# Mutating a minibinder against Replication protein A

The target is Replication protein A from Bacilli, possibly a single domain of it.

Target sequence: MNDIREANIEDTKPNQPNHTDHLQKQSDEEALKHLELQEMPEDTKRYMNNFSAKEIQIIKSVILKAKRSFNDLYGEVYMLEDMDDELFTVLKRFKGIMVKKQEKLENMQGYLMRSILSELEEMRSTNMRRKNFENSPLNVFKS

Starting binder: EEEEEEDDEEAVRAAYRTIMYAQADLMDKGGEDGLSDEVIAEKFREALSSFKGVSKKSIKKAAKIFFKGFDIKRPEEVFMALVDS

In silico complex, binder last:
Amino acid sequence: MNDIREANIEDTKPNQPNHTDHLQKQSDEEALKHLELQEMPEDTKRYMNNFSAKEIQIIKSVILKAKRSFNDLYGEVYMLEDMDDELFTVLKRFKGIMVKKQEKLENMQGYLMRSILSELEEMRSTNMRRKNFENSPLNVFKS
Amino acid sequence: EEEEEEDDEEAVRAAYRTIMYAQADLMDKGGEDGLSDEVIAEKFREALSSFKGVSKKSIKKAAKIFFKGFDIKRPEEVFMALVDS
């Protein structure tokens, strides 16, 4: 009675970790992307889903660095929600350029940072035309 | 006219942009090889030397503001030590 090979077939069937591991890895990637995007505003968050989880981590880091630095430069307190349209516009344009040049995101972080800061300058310029600036903290800090 | 308090703010903002452009270029070059401190320092020195009329005080303040986003401890001191080396 040498039916050990047929018994091995049944043992193999219950143990198919490759299919489960594949689905778990896809689920883990989507969970990571969701976590990374929690603080992003709506239009920006939706567009950032077009990137990989690793790319999202890089983009988020650049966005947060730019926002913190920009706010400190001008004494502003802009939140991510205040710049959703600007971030979305930059990322859409940036994605097109990255694809056209066939460059890795890692090699275009500086370009992305400059693009974000330039767009924030335009946003602030528009806001200042609406006279939100006249009695701003900048006047308080002149003394 | 007497003192350039408003010019100091403009000088800080101009220095900030100069530092930001140089840093952005360095970020795009810093792949798997990494960059030596000398290459980094020379990039900033070159960028700042072409930007005349800006005091060291303004450059230091701009570096503090810009690198605050990078989570560097005492970034103005680190930056000035690098470019003055």
């Amino acid at each position: 009675m040498n039916d050990i090979r047929e018994a091995n077939i049944e043992d193999t069937k219950p143990n198919q970790p490759n299919h489960t591991d594949h689905l778990q890895k896809q689920s883990d990637e989507e969970a990571l992307k969701h976590l990374e995007l929690q603080e992003m505003p709506e239009d920006t968050k939706r567009y950032m889903n077009n990137f990989s989880a690793k790319e999202i981590q890089i983009i988020k880091s650049v966005i947060l660095k730019a926002k913190r630095s920009f706010n400190d430069l001008y004494g502003e307190v802009y939140m991510l929600e205040d710049m959703d349209d600007e971030l979305f516009t930059v990322l859409k344009r940036f994605k097109g350029i990255m694809v056209k040049k066939q460059e890795k995101l890692e090699n275009m972080q500086g370009y992305l940072m400059r693009s974000i800061l330039s767009e924030l300058e335009e946003m602030r310029s528009t806001n200042m035309r609406r006279k939100n600036f006249e009695n701003s903290p900048l006047n308080v800090f002149k003394s | 006219e007497e003192e350039e308090e408003e010019d100091d703010e403009e000088a800080v903002r101009a220095a900030y942009r100069t530092i930001m452009y140089a840093q952005a270029d360095l970020m795009d070059k810093g792949g798997e090889d990494g960059l030596s401190d000398e290459v980094i320092a020379e990039k900033f020195r070159e960028a700042l030397s072409s930007f005349k009329g800006v005091s060291k005080k303004s450059i230091k303040k701009a570096a503090k503001i810009f690198f605050k986003g990078f989570d560097i401890k005492r970034p103005e001191e680190v930056f000035m030590a690098l470019v003055d080396s």

All structures and binding effects here come from computation, not experiment.

## 1. Can Glu5Leu with Phe70Thr be regarded as beneficial for engaging the target?

Yes, the pair is predicted to be beneficial and becomes the current lead. Binder position 5 makes no lasting contact with either side chain, while Thr70 gives up the ring's contacts with target Lys65 and Met113.

The pose shifts. Binder Arg13 leaves the like-charged target Arg124 and hydrogen-bonds to the backbone of Leu73. Binder Tyr16 loses its hydrogen bond to target Ser69 but meets Asp72, and binder Met20 moves from target Arg114 to Ser69. This resettling may explain the gain, though neither mutation can be credited alone.

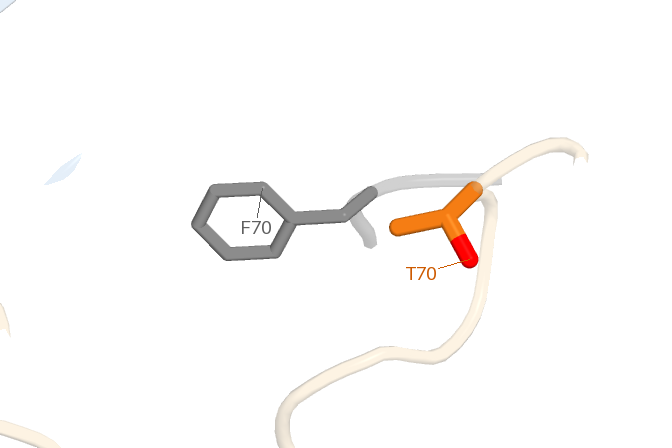
Phe70Thr, with the old binder laid onto the new pose and no target residue near enough to draw; close-ups show old side chains gray, new ones orange and target residues blue. Each close-up shows one of several predicted models, with close polar atoms joined by dashes; the text counts only contacts that most of the models share.

## 2. Do Tyr16Phe, Thr70Phe and Asp71Glu tend to improve or spoil binding?

They are predicted to spoil it badly, leaving no reliable pose. In the current lead, Tyr16 on the binder's first helix rests against target Ser69, Asp72 and Leu73, while binder Thr70 and Asp71 have no steady partners. Removing a hydroxyl, restoring a ring and lengthening an acid are modest changes, and the contacts do not explain the collapse.

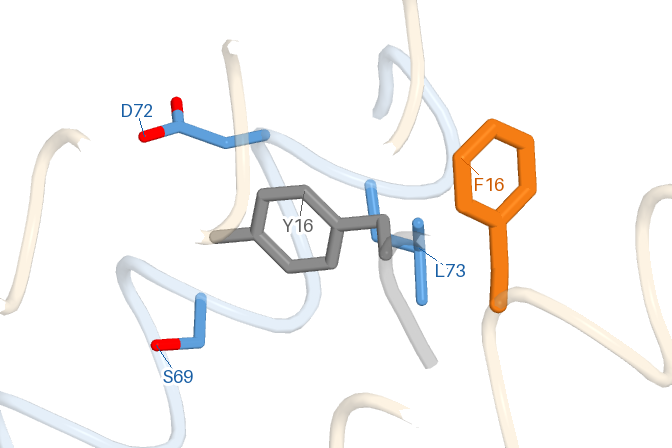
Tyr16Phe beside target Ser69, Asp72 and Leu73.

## 3. How do Arg13Pro and Asp71Glu affect the bound state?

The modelled bound state is strongly destabilised. Binder Arg13 lies along target Leu73 and Tyr74 and hydrogen-bonds to the Leu73 backbone, whereas proline only grazes Leu73. Binder position 71 stays unengaged. Proline is the likelier culprit, since it lacks arginine's reach and tends to disrupt a helix.

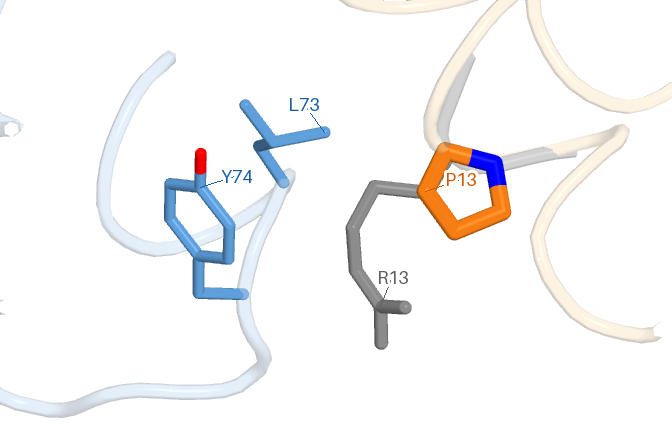
Arg13Pro beside target Leu73 and Tyr74.

## 4. Is Arg13Pro with Tyr16Phe an upgrade?

No, it is a steep predicted downgrade, with no dependable placement of the binder. The two positions sit one turn apart and both meet target Leu73 in the current lead. Phenylalanine keeps the ring, so losing arginine to proline is again the more plausible cause.

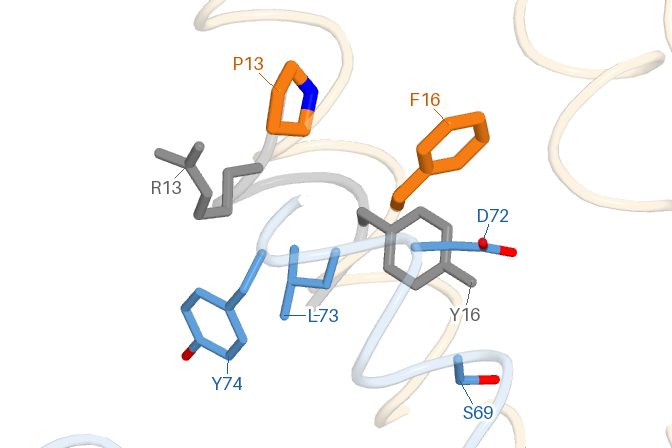
Tyr16Phe and Arg13Pro with target Ser69, Asp72, Leu73 and Tyr74.

## 5. How does the Asp28Ser and Lys68Trp variant stack up against the current lead?

It falls far behind in predicted binding, and its pose is uncertain. Binder Asp28 hydrogen-bonds to the backbone of target Gly110 and Tyr111 and forms a salt bridge with Arg114. A carboxylate suits the exposed backbone NH groups at the start of a helix, and neutral serine is probably a poor stand-in. Binder Lys68 makes a backbone hydrogen bond to target Arg68; tryptophan removes their like-charge pairing but adds considerable bulk.

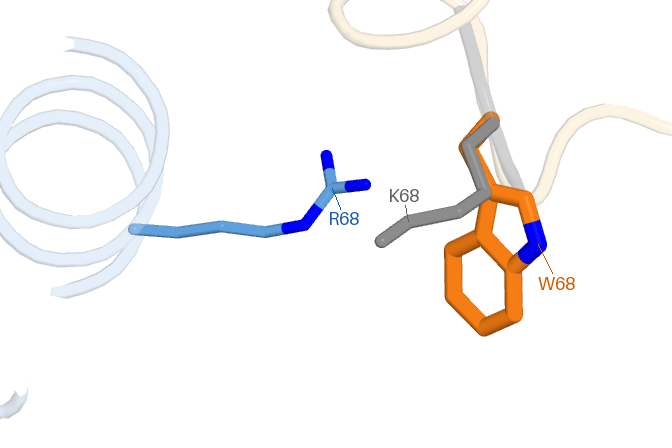
Lys68Trp near target Arg68, with the variant laid onto the earlier pose.

## 6. Are Tyr21Glu, Asp71Glu and Met80Ile beneficial for engaging the target?

No, they are predicted to be highly detrimental, and no trustworthy complex emerges. Of these binder positions, only Tyr21 has steady contacts, lying against target Arg114 and Leu117. Glutamate might seem a natural partner for arginine, but it probably cannot replace a broad ring against these long side chains.

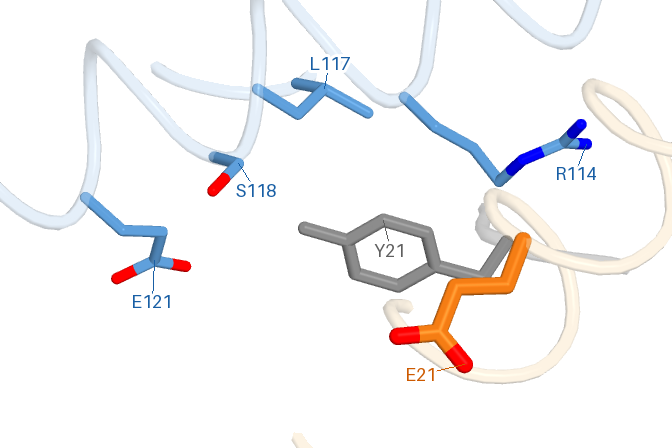
Tyr21Glu with target Arg114, Leu117, Ser118 and Glu121, overlaid on the earlier pose.

## 7. Would Arg17Val, Met20Gln and Asp25Pro improve or spoil binding?

They are expected to spoil it severely, and the binder cannot be placed with confidence. Binder Arg17 touches target Leu73, hydrogen-bonds to Tyr74 and pairs with Glu121; valine can make neither polar interaction. Glutamine puts a polar group where binder Met20 meets target Ser69 and Leu117. Proline removes binder Asp25's salt bridge to target Arg114 and may bend the helix. Any of these could be responsible.

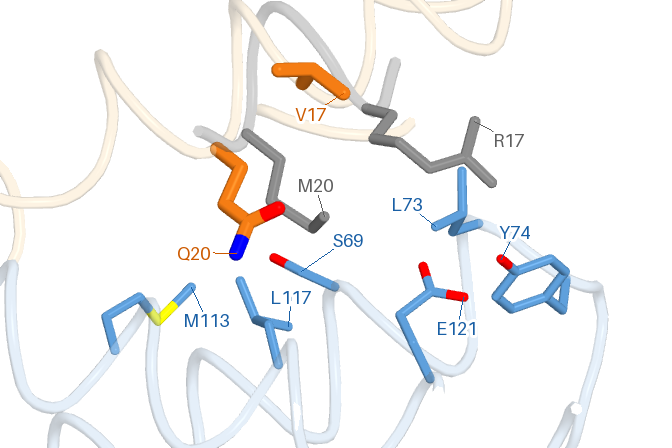
Met20Gln and Arg17Val near target Ser69, Leu73, Tyr74, Met113, Leu117 and Glu121, overlaid on the earlier pose.

## 8. What is the impact of Arg17Leu and Tyr21Asp on the bound state?

It is greatly destabilised in the prediction, with no credible pose. Leucine at binder position 17 could still meet target Leu73, but cannot bond to Tyr74 or Glu121. Aspartate at binder position 21 replaces the ring over target Arg114 and Leu117. Together they also make the binder more negative near target Glu121, which may add repulsion.

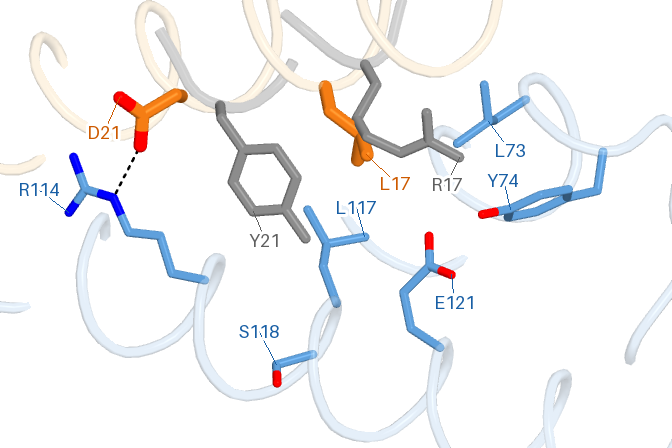
Tyr21Asp and Arg17Leu with target Leu73, Tyr74, Arg114, Leu117, Ser118 and Glu121.

## 9. Do Tyr16Phe, Asp28Tyr and Gly31Phe make an upgrade?

No, they make a large predicted downgrade, and the binding mode is unresolved. Alongside the hydroxyl lost at binder position 16, tyrosine removes the carboxylate that holds the backbone of target Gly110 and Tyr111. Binder Gly31, in a loop, only brushes target Gln109. Two new rings may crowd this corner.

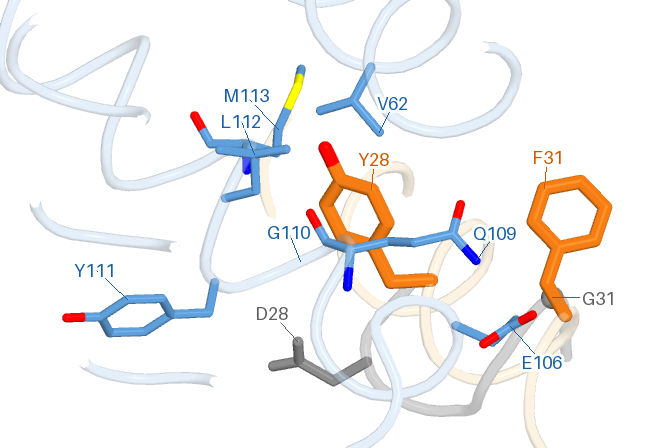
Asp28Tyr and Gly31Phe near target Val62, Glu106 and Gln109 through Met113, overlaid on the earlier pose.

## 10. How does Tyr21Asp with Lys64Arg compare with the current lead?

It is far behind on predicted binding, without a dependable pose. Binder Lys64 has no steady target contact, and arginine preserves its charge. Suspicion therefore falls on binder position 21, where a short acid would leave target Arg114 and Leu117 less covered.

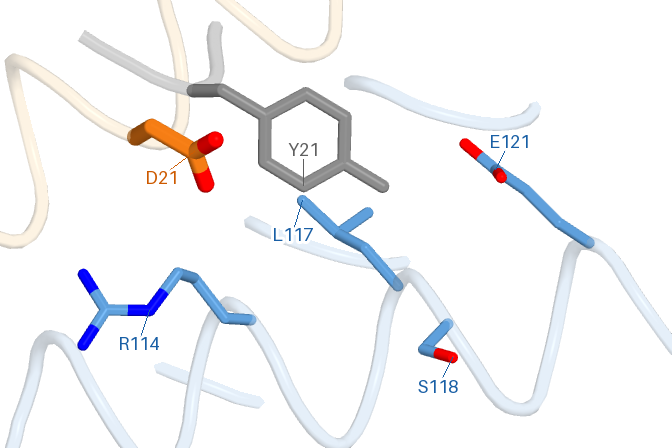
Tyr21Asp with target Arg114, Leu117, Ser118 and Glu121.

## 11. Can Met20Val, Asp28Phe and Lys68Leu be considered beneficial?

No, they are computed to be very detrimental, and the pose is unreliable. Valine is shorter than binder Met20 and may not reach target Ser69 and Leu117. Phenylalanine cannot accept binder Asp28's hydrogen bonds from the target backbone. Leucine removes the like charge facing target Arg68, but any benefit is hidden.

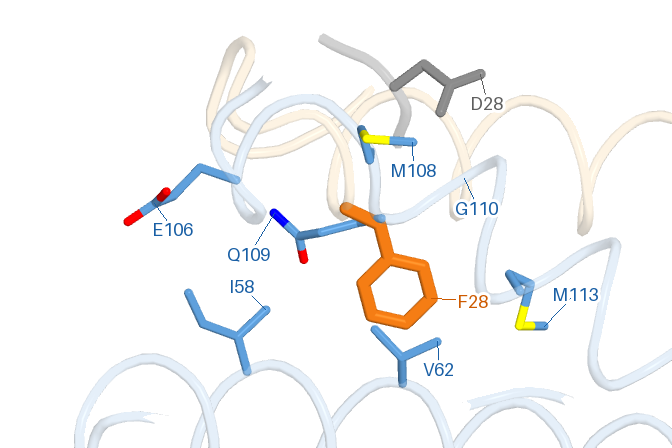
Asp28Phe near target Glu106, Met108, Gln109, Gly110 and Met113, overlaid on the earlier pose.

## 12. Do Tyr21Ile, Gly30Ala and Lys68Trp tend to help or harm binding?

They are predicted to harm it greatly, with no convincing complex. Isoleucine keeps binder position 21 hydrophobic but lacks the flat face that meets target Arg114 and Leu117. Alanine may strain the binder loop where Gly30 skims target Glu106, Asn107 and Gln109, and tryptophan again adds bulk near target Arg68. Their effects cannot be separated.

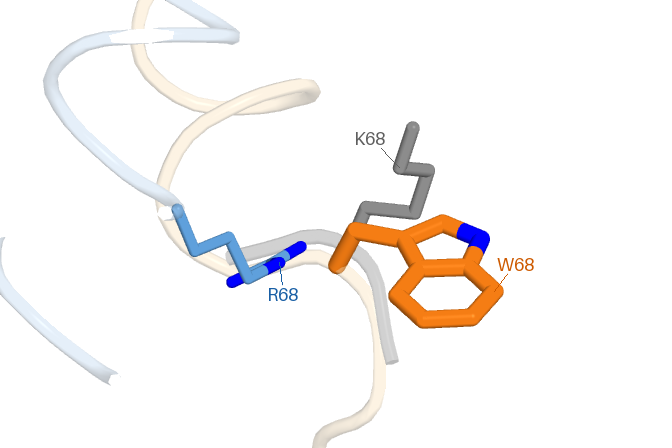
Lys68Trp beside target Arg68, with the variant laid onto the earlier pose.

## 13. How would you characterise the effect of Asp7Ile, Tyr21Glu and Ser50Lys?

The predicted bound state is heavily destabilised, and its geometry is uncertain. Binder Asp7 and Ser50 make no steady target contacts. Tyr21Glu recurs from step 6 with different companions and the same result, strengthening the inference that the ring against target Arg114 and Leu117 matters.

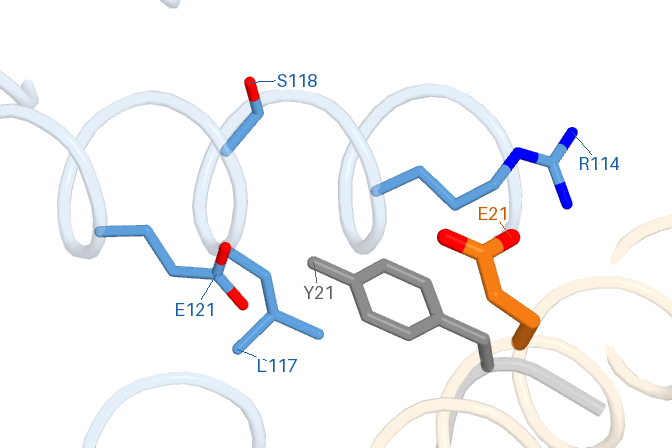
Tyr21Glu with target Arg114, Leu117, Ser118 and Glu121.

## 14. Are Met20Ser, Met27His and Lys68Gln an upgrade?

No, they are a major predicted downgrade, yielding no trustworthy pose. Binder Met20 reaches target Ser69 and Leu117, while binder Met27 nestles among target Val62, Lys65, Gln109 and Met113. Small serine and rigid, polar histidine probably fill these spaces less well than flexible methionine. Glutamine's removal of the charge facing target Arg68 does not rescue the variant.

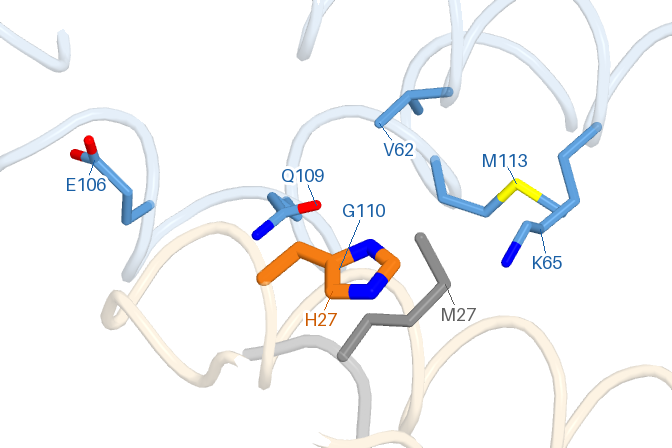
Met27His among target Val62, Lys65, Glu106, Gln109, Gly110 and Met113, overlaid on the earlier pose.

## 15. How do Tyr16Phe, Gln23Ala and Thr70Phe stack up against the current lead?

They come out ahead in predicted binding, and the variant becomes the current lead. Binder Phe16 keeps target Ser69 and Leu73 and exchanges Asp72 for Leu117, a more hydrophobic setting that suits a plain ring. The restored binder Phe70 meets target Lys65, Ala66 and Met113. Ala23 drops glutamine's slight contact with target Lys65.

The pose shifts again. Binder Met20 returns from target Ser69 to Arg114, and binder Ala24 settles against target Gly110. In exchange, binder Tyr21 loses target Leu117, and binder Arg13 gives up its backbone hydrogen bond and nears target Arg124.

Both phenylalanines also appear in step 2, with Asp71Glu in place of Gln23Ala, so their value evidently depends on context. The smaller alanine may make room for Phe70 near target Lys65.

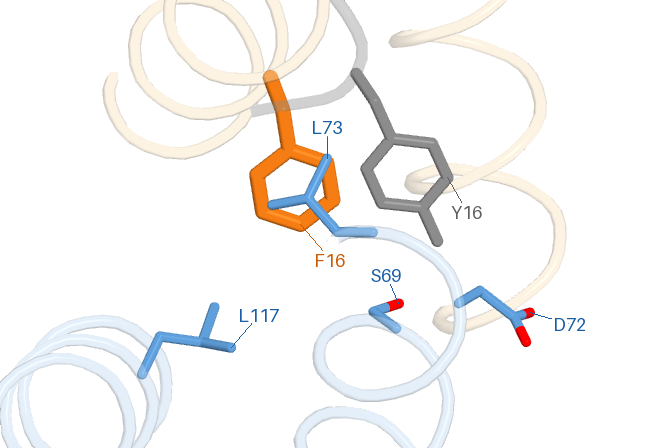
Tyr16Phe with target Ser69, Asp72, Leu73 and Leu117.

## 16. Is Ala23His with Ala24Leu beneficial for engaging the target?

No, it is predicted to be strongly detrimental. Binder position 23 has no steady contact either way. Leu24 still touches target Gly110 but swaps Arg114 for Met113. Binder Lys68 gains a salt bridge to target Asp72, yet binder Phe16, Met20 and Met27 lose target Leu117, Arg114 and Gly110, respectively. Leucine may wedge the helices apart where alanine lets them approach closely.

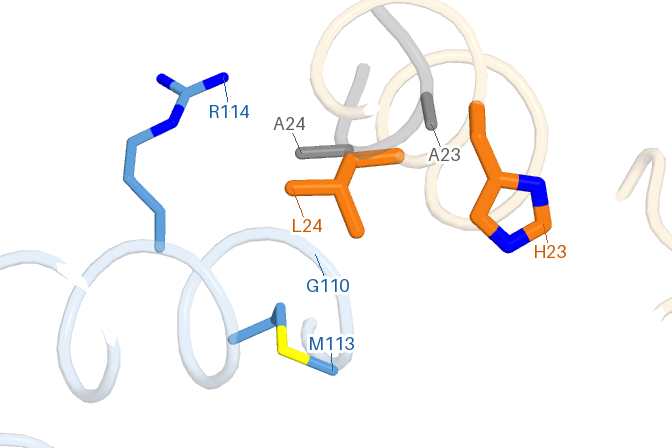
Ala24Leu and Ala23His with target Gly110, Met113 and Arg114.

## 17. Do Ile40Leu and Asp71Glu improve or spoil binding?

They seem to do neither in the prediction, so the current lead stays. Position 40, on the binder's second helix, makes no steady target contact before or after. The longer Glu71 reaches from its binder loop to form a salt bridge with target Arg68, but this brings no clear net gain.

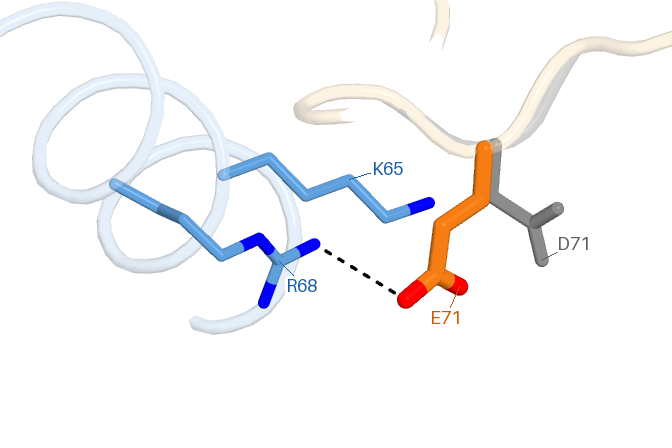
Asp71Glu near target Lys65 and Arg68.

## 18. What is the impact of Asp71Glu and Pro75Met on the bound state?

The modelled bound state is stabilised, and both mutations enter the current lead. Binder Glu71 again pairs with target Arg68, while position 75, on the binder's fourth helix, has no steady contact as proline or methionine. Since step 17 has the same bridge, the contacts alone do not explain the gain. Methionine may help the binder's own fold, or Ile40Leu may have masked a benefit.

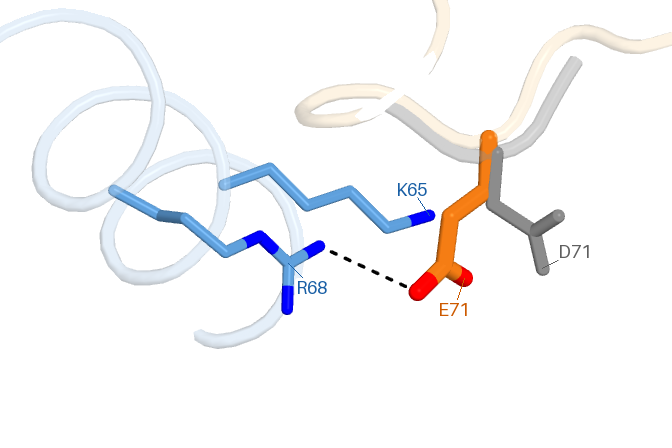
Asp71Glu with target Lys65 and Arg68.

## 19. Is Arg17Glu with Ala24Pro an upgrade?

No, it is a sharp predicted downgrade, and no reliable pose remains. Binder Arg17 hydrogen-bonds to target Tyr74 and forms a salt bridge with Glu121, so glutamate would turn attraction into repulsion. Proline probably distorts the binder helix where Ala24 meets target Gly110. Either could suffice.

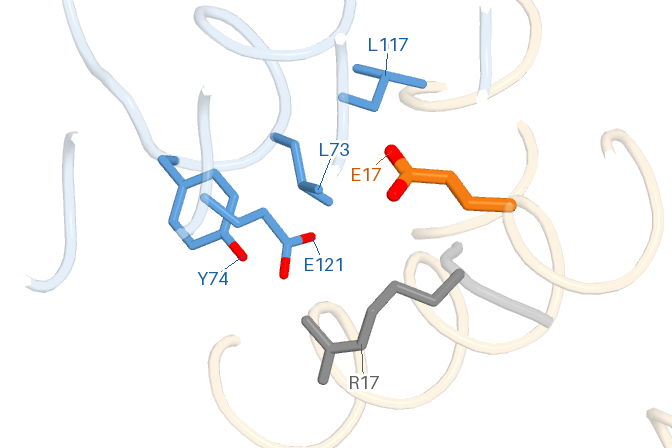
Arg17Glu near target Leu73, Tyr74, Leu117 and Glu121, overlaid on the earlier pose.

## What does this target want from a binder?

The best design is that of step 18, with a confidently modelled interface and far better predicted binding than the start. It carries Glu5Leu, Tyr16Phe, Gln23Ala, Asp71Glu and Pro75Met, with the original Phe70 restored.

Final binder: EEEELEDDEEAVRAAFRTIMYAAADLMDKGGEDGLSDEVIAEKFREALSSFKGVSKKSIKKAAKIFFKGFEIKRMEEVFMALVDS

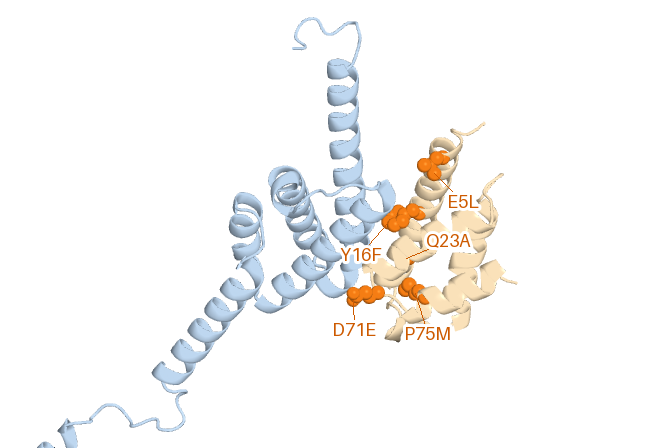
The final complex, with the target pale blue, the binder pale orange and side chains that differ from the start as orange spheres.

The predictions favor a hydrophobic centre built from the binder's first and third helices. Rings at binder positions 16 and 70 and flexible methionines at 20 and 27 together cover target Leu73, Met113 and Leu117, helped by binder Ile65 and Phe66. Threonine also works at 70, in a shifted pose. Binder position 21 appears to need a ring against target Arg114, and 24 a small side chain opposite target Gly110.

Around this centre, they favor binder Arg13 along target Leu73 and Tyr74, binder Arg17 bonded to target Tyr74 and Glu121, and binder Asp28 holding the target backbone from Gln109 to Tyr111. Binder Glu71 adds a bridge to target Arg68, of uncertain value alone.

They disfavor prolines in the first helix, acids at 17 or 21, shorter or polar replacements for Met20 and Met27, bulk at 24 and loss of the carboxylate at 28. Because every step combines mutations, these preferences are inferences from groups of changes.